A phenylalanine on one of the target's helices lies in a site that runs from helical residues to neighbouring strands. The target is an EthD domain-containing protein from Verruconis gallopava, and the binder is a nanobody. All structures and binding outcomes here come from computation, and none has been measured.

Target sequence: MTVTVTVLYPPGKFDLDYYLNKHIPLVAKVWGPKGMKDWRVVKNGPGPDGADAPYQIACVITFDSAESLQAALTDPGSKEVFEDPKNYTDEVSRKAIFLAGETVASG

Starting nanobody: QVQLQESGGGLVQPGGSLRLSCAASGDTSYILLMGWYRQSPGKQRELVATIILNGFTSHVYSVKGRFTISRENAKNAWYLQMNSLKPEDTGVYYCHARVAFSEDSWGQGTQVTVSS

Predicted starting complex, target first:
């Protein structure tokens, strides 16, 4: 059963060009060999009332199994992945939400 | 930032048991992987067991069936139950946390000595 990691970044400084051109390639390099299947980055716009989205950026990463996720999180190279956010976010965005889940359905 | 403190080490006879505890403080909501490593004299630090945020555990072969990692989320703590201890289990045991958006955290280590 596939598992997902979802990262939700609150409003604040976010260098999307760095994220897409540096951070995501780093993630793919480290976690690709560890069973990462795909990723998706979503940029959220303001809501109907014009207020900022509670999370401006979401990244969803799919792993082929819980074992793959554990191997990825254990890998020494993941240290660099988790230290890289200082290069694209500020302290507010570093209060991002990190979620692990299972894909229960898709269409 | 996450700070880790180990406890529960000591001197035990072969065949005995110890339970190591790791208490985490600070911004513990971002801990993704919790683990135990050990370092025997003259050897490199080696992985012993891990548990990740979805509850999946892994143990290295040399301790499988004898050691069990577990966690208590309400206390921000994880444990290593060590049974059937052998002299080769002697070493300094370190708790470890992989923290999202931050560098890893390590405890200062707790000595486990297995000898008659």
């Amino acid at each position: 059963m596939t598992v997902t990691v979802t990262v939700l970044y609150p409003p604040g400084k976010f260098d999307l060009d760095y994220y897409l051109n540096k951070h995501i390639p780093l993630v793919a390099k480290v976690w690709g060999p560890k069973g990462m299947k795909d990723w998706r980055v979503v940029k959220n716009g303001p809501g109907p009332d014009g207020a900022d989205a509670p999370y401006q950026i979401a990244c969803v990463i799919t792993f082929d199994s819980a074992e793959s996720l554990q191997a990825a999180l254990t890998d020494p190279g993941s240290k660099e992945v988790f230290e890289d956010p200082k290069n694209y976010t500020d302290e507010v965005s570093r209060k991002a939400i990190f979620l692990a889940g299972e894909t229960v359905a898709s269409g | 930032q996450v700070q880790l403190q180990e406890s529960g080490g000591g001197l035990v006879q072969p065949g005995g048991s110890l339970r190591l505890s790791c208490a985490a403080s600070g911004d513990t909501s971002y801990i993704l992987l919790m683990g135990w490593y050990r370092q025997s004299p003259g050897k490199q630090r080696e992985l012993v067991a891990t548990i990740i945020l979805n509850g999946f555990t892994s143990h290295v072969y040399s301790v499988k069936g004898r050691f069990t990692i577990s966690r208590e989320n309400a206390k921000n703590a994880w444990y290593l139950q060590m049974n059937s201890l052998k002299p080769e289990d002697t070493g300094v045991y370190y708790c470890h946390a992989r923290v999202a958006f931050s560098e890893d955290s390590w405890g200062q280590g707790t000595q486990v000595t297995v000898s008659s």

Residues are numbered sequentially along each chain, not by an antibody scheme. Mutations are always in the binder, and each variant is built on and compared with the baseline, the best design so far.

## Variant 1: Tyr30Ile/Arg98Asn

What happens with Tyr30Ile/Arg98Asn? In CDR1, Tyr30 rests on the target's Lys95 and hydrogen-bonds to its Ala96 backbone. In CDR3, Arg98 bonds to the target backbone at Leu73 and Asp75 and lies against Ser78 and Phe82.

Result: The calculation strongly disfavors the pair and finds no reliable pose. Isoleucine lacks tyrosine's hydroxyl and asparagine lacks arginine's reach, so either could break an anchor.

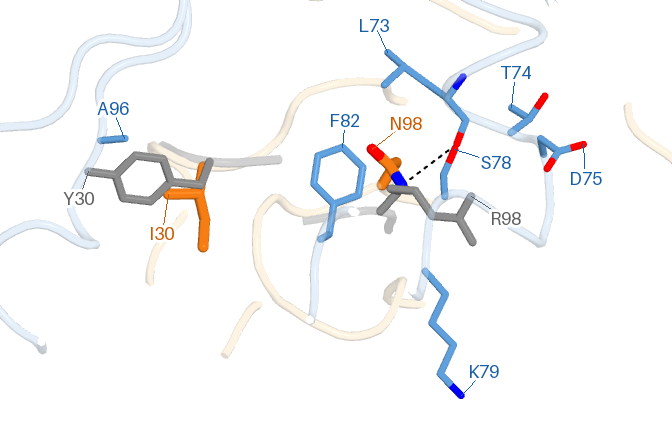
Arg98Asn and Tyr30Ile near target Leu73, Asp75, Phe82 and Ala96, with old side chains gray, new ones orange and target residues blue. Here and below, any dashes link polar atoms that lie close in one sampled model; the discussion ignores those that don't recur across predictions.

## Variant 2: Phe56Ile/Ser102Ala

How does Phe56Ile/Ser102Ala compare? Phe56, in CDR2, lies against the target's Glu67 and Gln70, and its backbone bonds to Gln70. Ser102, in CDR3, only grazes target Phe82 and Glu83.

Result: This variant scores below the baseline. Ile56 keeps the backbone bond but loses the packing, while Ala102 remains marginal. Binder Glu103 gains target Lys79, and Arg98 leaves Ser78. The cost cannot be assigned to either mutation.

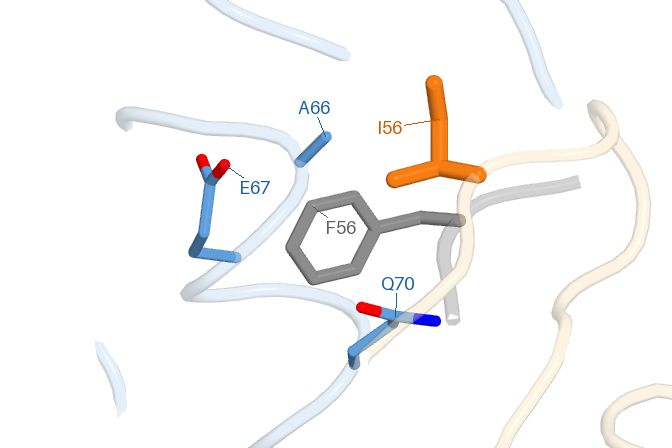
Phe56Ile beside target Ala66, Glu67 and Gln70.

## Variant 3: Leu53Gly/Ser102Met

What does Leu53Gly/Ser102Met do? Leu53, in CDR2, touches Ala100 on a target strand, and Ser102 sits at the fringe of target Phe82 and Glu83.

Result: The variant is predicted to bind more weakly. Gly53 has no lasting contact, and Met102 merely brushes Phe82. Binder Ile52 also loses target Leu73, and Arg98 loses Ser78. Removing the leucine may uncover a nonpolar patch, though methionine could share the blame.

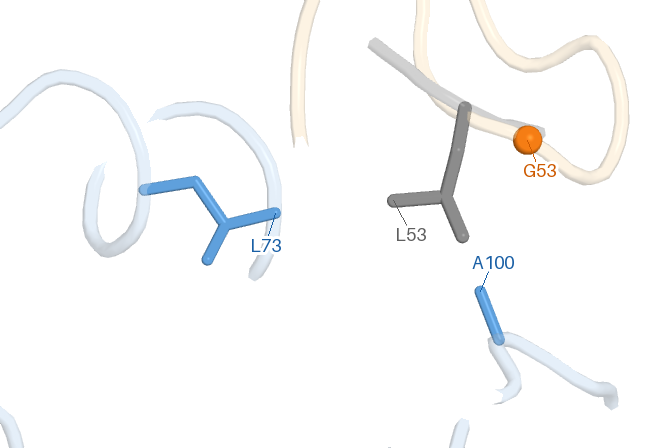
Leu53Gly with target Leu73 and Ala100.

## Variant 4: Phe56Asn

What about Phe56Asn alone? The phenylalanine ring lies against the target's helical Glu67 and Gln70, with a backbone bond to the latter.

Result: The calculation favors Asn56, which enters the baseline. It touches target Ala66 and Gln70 only lightly, so the contacts do not explain the gain. A small amide may suit this polar surface better than a hydrophobic side chain.

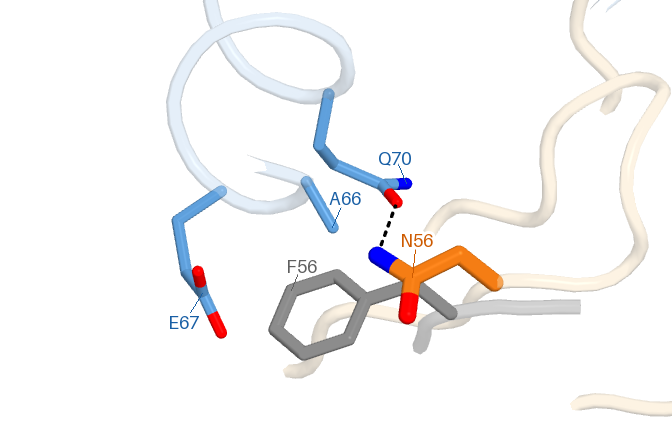
Phe56Asn next to target Ala66, Glu67 and Gln70.

## Variant 5: Ile52Glu

How does Ile52Glu fare? Ile52, in CDR2, nestles against Leu69, Gln70 and Leu73 on a target helix.

Result: It scores far below the baseline, with no dependable pose. Burying a carboxylate against leucines would strip away its water without offering a compensating charge, which probably accounts for the drop.

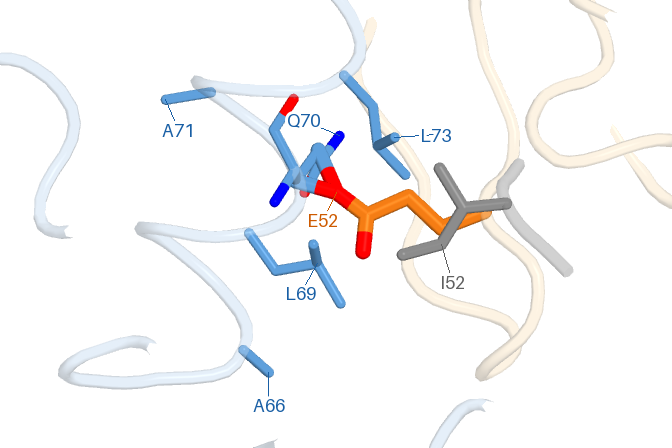
Ile52Glu facing target Leu69, Gln70 and Leu73.

## Variant 6: Asn56Pro

What is the effect of Asn56Pro? The baseline's asparagine makes only glancing contact with target Ala66 and Gln70.

Result: Proline is heavily disfavored by the calculation. The pose shifts, putting Pro56 on target Gly101, binder Tyr61 on Gln70 and binder Phe101 on Val7. Binder Leu53 leaves target Ala100, Ser58 leaves Gln70, and Arg98 loses a backbone bond to Thr74. Proline restricts the backbone and has no amide hydrogen, so it may distort CDR2.

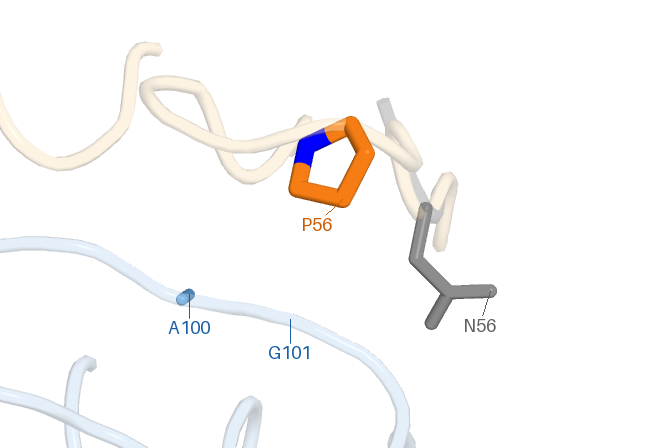
Asn56Pro near target Ala100 and Gly101, with the old binder laid onto the new pose.

## Variant 7: Phe101Leu

What does Phe101Leu change? Phe101, in CDR3, sits among the target's Pro85, Arg94, Ala96 and Phe98, and its main chain bonds to that of Phe82.

Result: Weaker binding is predicted. Leu101 preserves the main-chain bond and most of the packing but no longer reaches Ala96. A broad, flat ring seems to fill this space better than a branched chain.

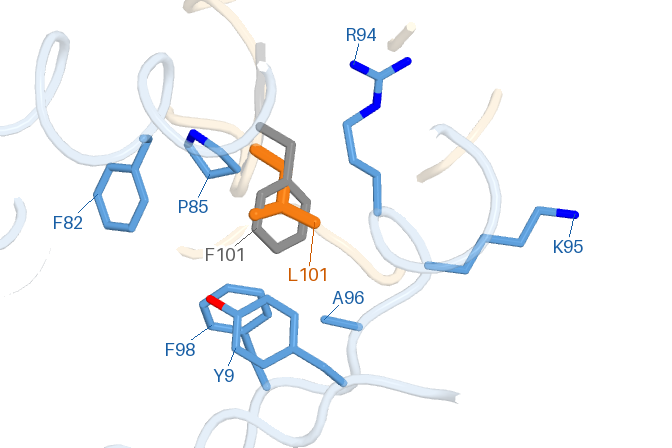
Phe101Leu among target Phe82, Pro85, Arg94, Ala96 and Phe98.

## Variant 8: Arg98Gly/Val99Leu

Where does Arg98Gly/Val99Leu land? In this baseline, Arg98 bonds to the target backbone at Leu73, Thr74 and Asp75 and lies along Ser78 and Phe82. Its CDR3 neighbour Val99 hardly meets Phe82.

Result: The pair scores far below the baseline and yields no trustworthy pose. Glycine removes every side-chain interaction at position 98, a plausible cause, although Leu99 is not tested separately.

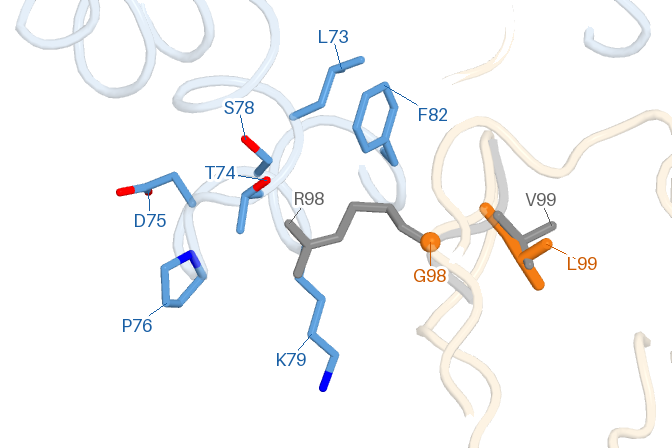
Arg98Gly and Val99Leu near target Leu73 to Pro76 and Phe82, with the variant laid onto the earlier design's pose.

## Variant 9: Ser102Thr

What follows from Ser102Thr? In the baseline, Ser102 forms a backbone-to-backbone hydrogen bond with target Phe82.

Result: The calculation disfavors threonine. The bond survives, and binder Thr50 even adds a backbone bond to target Gln70, so the contacts leave the decline unexplained. Every replacement tried for Ser102 appears in a lower-scoring variant, but only this one is isolated.

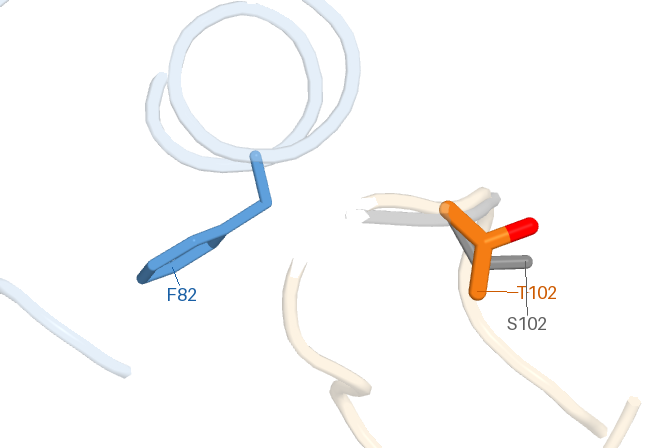
Ser102Thr beside target Phe82.

## Variant 10: Thr50Asp/Ile52Leu

How does CDR2 respond to Thr50Asp/Ile52Leu? Thr50 hydrogen-bonds to target Gln70, while Ile52 fits against Leu69, Gln70 and Leu73.

Result: The variant is predicted to bind much more weakly, and its pose is uncertain. Aspartate may put a charge where a neutral hydroxyl fits, and leucine's different branching may spoil the packing. Their effects cannot be separated.

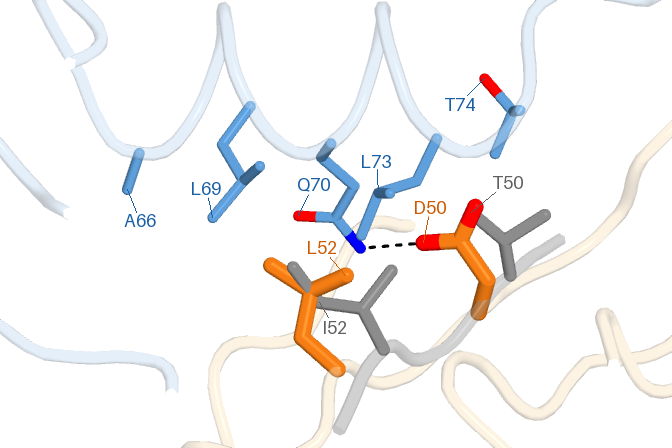
Ile52Leu and Thr50Asp near target Leu69, Gln70, Leu73 and Thr74.

## Variant 11: Arg98Tyr

What comes of Arg98Tyr? The arginine reaches past target Ser78 and Phe82 to the backbone of Leu73, Thr74 and Asp75, where a helix ends.

Result: Tyrosine falls far below the baseline, and no convincing pose emerges. Helix ends expose carbonyl oxygens, which suit arginine's positive charge and multiple hydrogen-bond donors. A rigid ring with a single hydroxyl probably cannot do the same job.

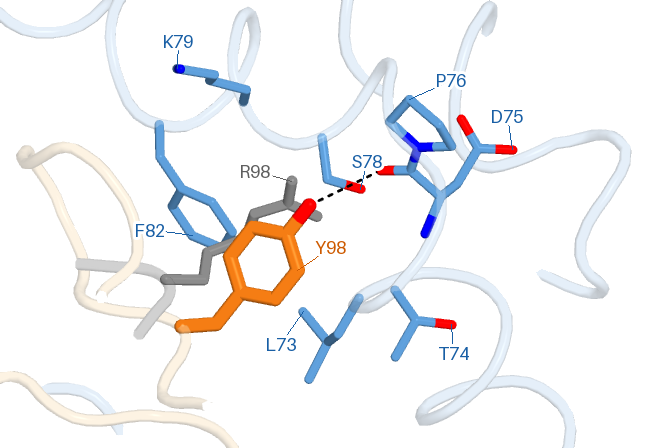
Arg98Tyr beside target Leu73 to Pro76, Ser78 and Phe82.

## Variant 12: Thr50Tyr

What does the calculation make of Thr50Tyr? The compact threonine, in CDR2, hydrogen-bonds to the target's Gln70.

Result: It strongly disfavors the mutation and cannot place the binder reliably. Tyrosine also carries a hydroxyl, but much farther from the backbone, so it likely overshoots Gln70 or crowds the interface.

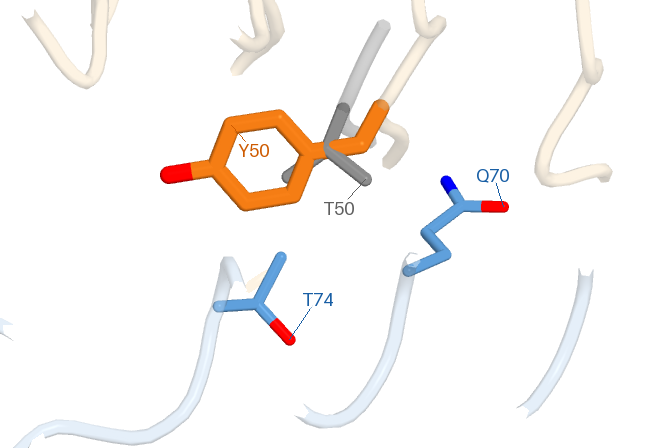
Thr50Tyr with target Gln70 and Thr74.

## Variant 13: Arg98Gln

How does Arg98Gln perform? Again the starting point is an arginine that bonds to the target backbone from Leu73 to Asp75 and touches Ser78 and Phe82.

Result: Glutamine scores below the baseline, though less severely than tyrosine. Gln98 stays on Phe82 but loses the backbone bonds. Binder Leu32 gains target Leu73 and Asn56 gains Ala66, while Ile52 loses Leu73 and Ser102 loses its bond to Phe82. A flexible, neutral chain apparently preserves some packing but cannot anchor the helix end.

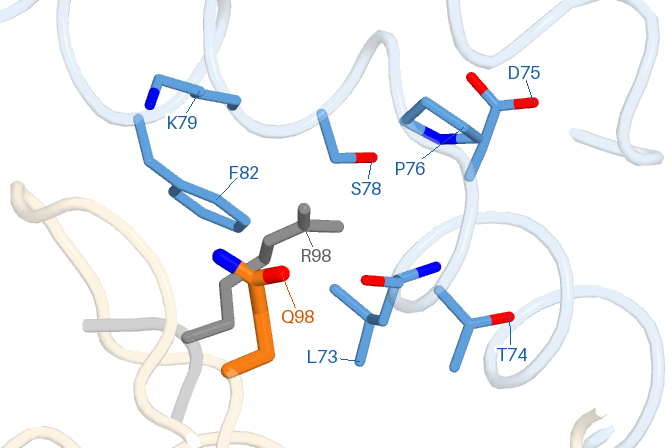
Arg98Gln near target Leu73 to Pro76, Ser78 and Phe82.

## Variant 14: Leu33Lys

What happens with Leu33Lys? Leu33, in CDR1, leans on the target's Leu73 and Thr74.

Result: Much weaker binding is predicted, with no reliable pose. Lysine likely brings its charge into a partly nonpolar contact, where shedding water is costly.

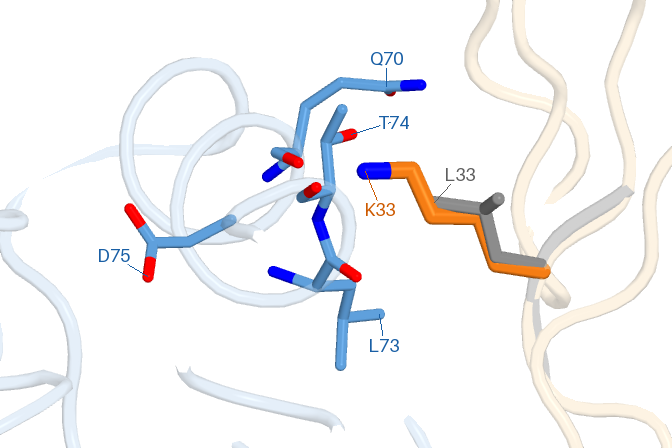
Leu33Lys near target Gln70, Leu73, Thr74 and Asp75, with the variant laid onto the earlier design's pose.

## Variant 15: Leu33His/Leu53Gln

How does Leu33His/Leu53Gln compare? Leu33 covers target Leu73 and Thr74, and Leu53 touches target Ala100.

Result: The pair is disfavored by the calculation. His33 keeps its packing and adds a hydrogen bond to Thr74, but Gln53 finds no stable partner. Binder Ile52 loses target Leu69 and Leu73, and Tyr30 loses Lys95. New contacts from binder Leu32, Thr50 and Phe101 evidently do not compensate. Reduced hydrophobic packing around CDR2 may be responsible, though neither mutation is isolated.

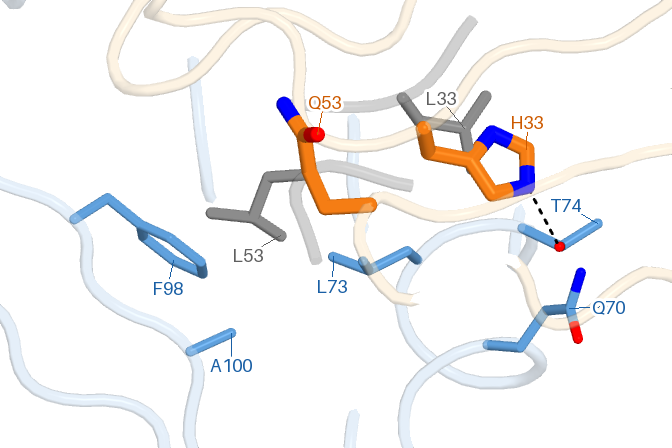
Leu33His and Leu53Gln with target Leu73, Thr74, Phe98 and Ala100.

## Variant 16: Leu32Phe/Glu103Arg

What does Leu32Phe/Glu103Arg do? Leu32, in CDR1, touches the target's Phe82 and Phe98. Glu103, in CDR3, sits close to the like charge of target Glu83.

Result: This variant scores well below the baseline, a large drop. Phe32 keeps Phe82 but exchanges target Phe98 for Leu73, and Arg103 scarcely reaches Glu83. The ring may fit poorly, while the charge reversal yields no salt bridge. Either mutation could carry the penalty.

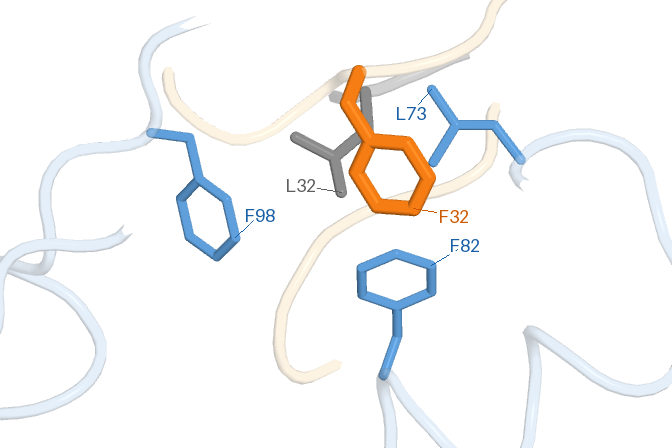
Leu32Phe among target Leu73, Phe82 and Phe98.

## Variant 17: Tyr30His/Leu53Phe

How does Tyr30His/Leu53Phe fare? In the baseline, Tyr30 rests on target Lys95, and Leu53 on target Ala100.

Result: The pair is predicted to bind more tightly, and both mutations join the baseline. His30 keeps Lys95, adds target Phe98 and bonds to the Ala96 backbone. Phe53 spreads over target Val5, Leu73, Phe98, Leu99 and Ala100. Binder Thr50 gains a backbone bond to Gln70 and Phe101 reaches Tyr9, while Leu33 loses Thr74. Fuller nonpolar coverage would fit the poorer showing of variants with Gly53 or Gln53, but His30 may contribute too.

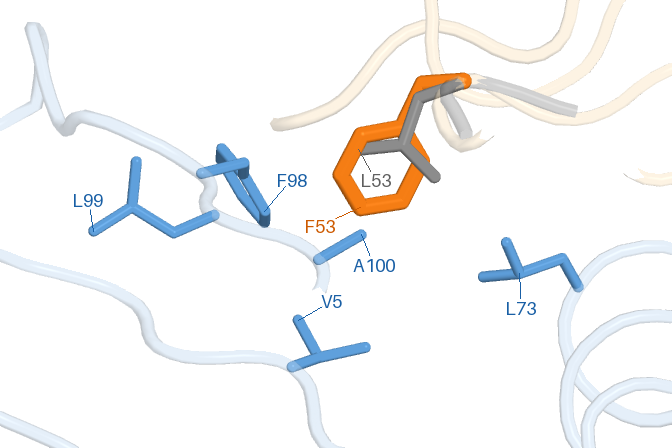
Leu53Phe with target Val5, Leu73, Phe98, Leu99 and Ala100.

## Variant 18: Asn54Ile

What is the effect of Asn54Ile? In the new baseline, Asn54 of CDR2 lies against the target's Ala100.

Result: Isoleucine scores above the baseline and is kept. Ile54 settles on target Leu69, probably a better partner for a hydrocarbon chain than for an amide. Binder Leu32 gains Leu73, Asn56 gains Ala66, and Thr57 adds a backbone bond to Gln70. Phe53 gives up target Val5, Phe98 and Leu99, so its wider spread appears dispensable.

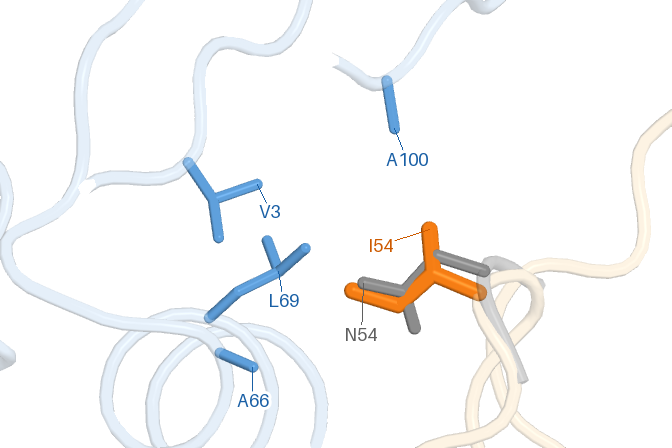
Asn54Ile among target Val3, Ala66, Leu69 and Ala100.

## The resulting design

The best design carries Tyr30His/Leu53Phe/Asn54Ile/Phe56Asn. It scores far above the starting nanobody, and its interface is predicted with confidence.

Final sequence: QVQLQESGGGLVQPGGSLRLSCAASGDTSHILLMGWYRQSPGKQRELVATIIFIGNTSHVYSVKGRFTISRENAKNAWYLQMNSLKPEDTGVYYCHARVAFSEDSWGQGTQVTVSS

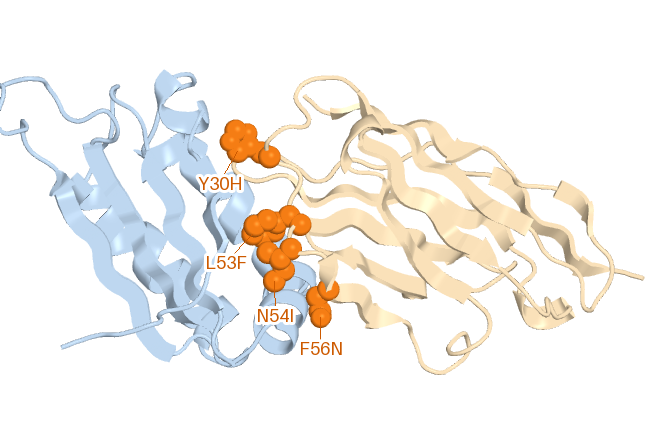
The whole final complex, with the target pale blue, the binder pale orange and side chains that differ from the start as orange spheres.

## What this target asks of a binder

The predictions favor arginine at binder position 98, bonding to the target's helix end from Leu73 to Asp75. They also favor phenylalanine at binder position 101, against target Pro85, Arg94, Ala96 and Phe98. The backbones of binder Phe101 and Ser102 hold target Phe82, and serine is preferred to threonine at 102.

Around target Leu69, Leu73 and Ala100, the favored surface is hydrophobic, supplied by binder Leu32, Leu33, Ile52, Phe53 and Ile54. Target Gln70 is best met by small, neutral polar residues such as Thr50 and Asn56. Binder His30 bonds to the target's Ala96 backbone, although its benefit and that of Phe53 are only seen together.

The calculations argue against lysine at binder position 33, glutamate at 52, a bulky ring at 50, proline at 56 and every tested replacement of Arg98.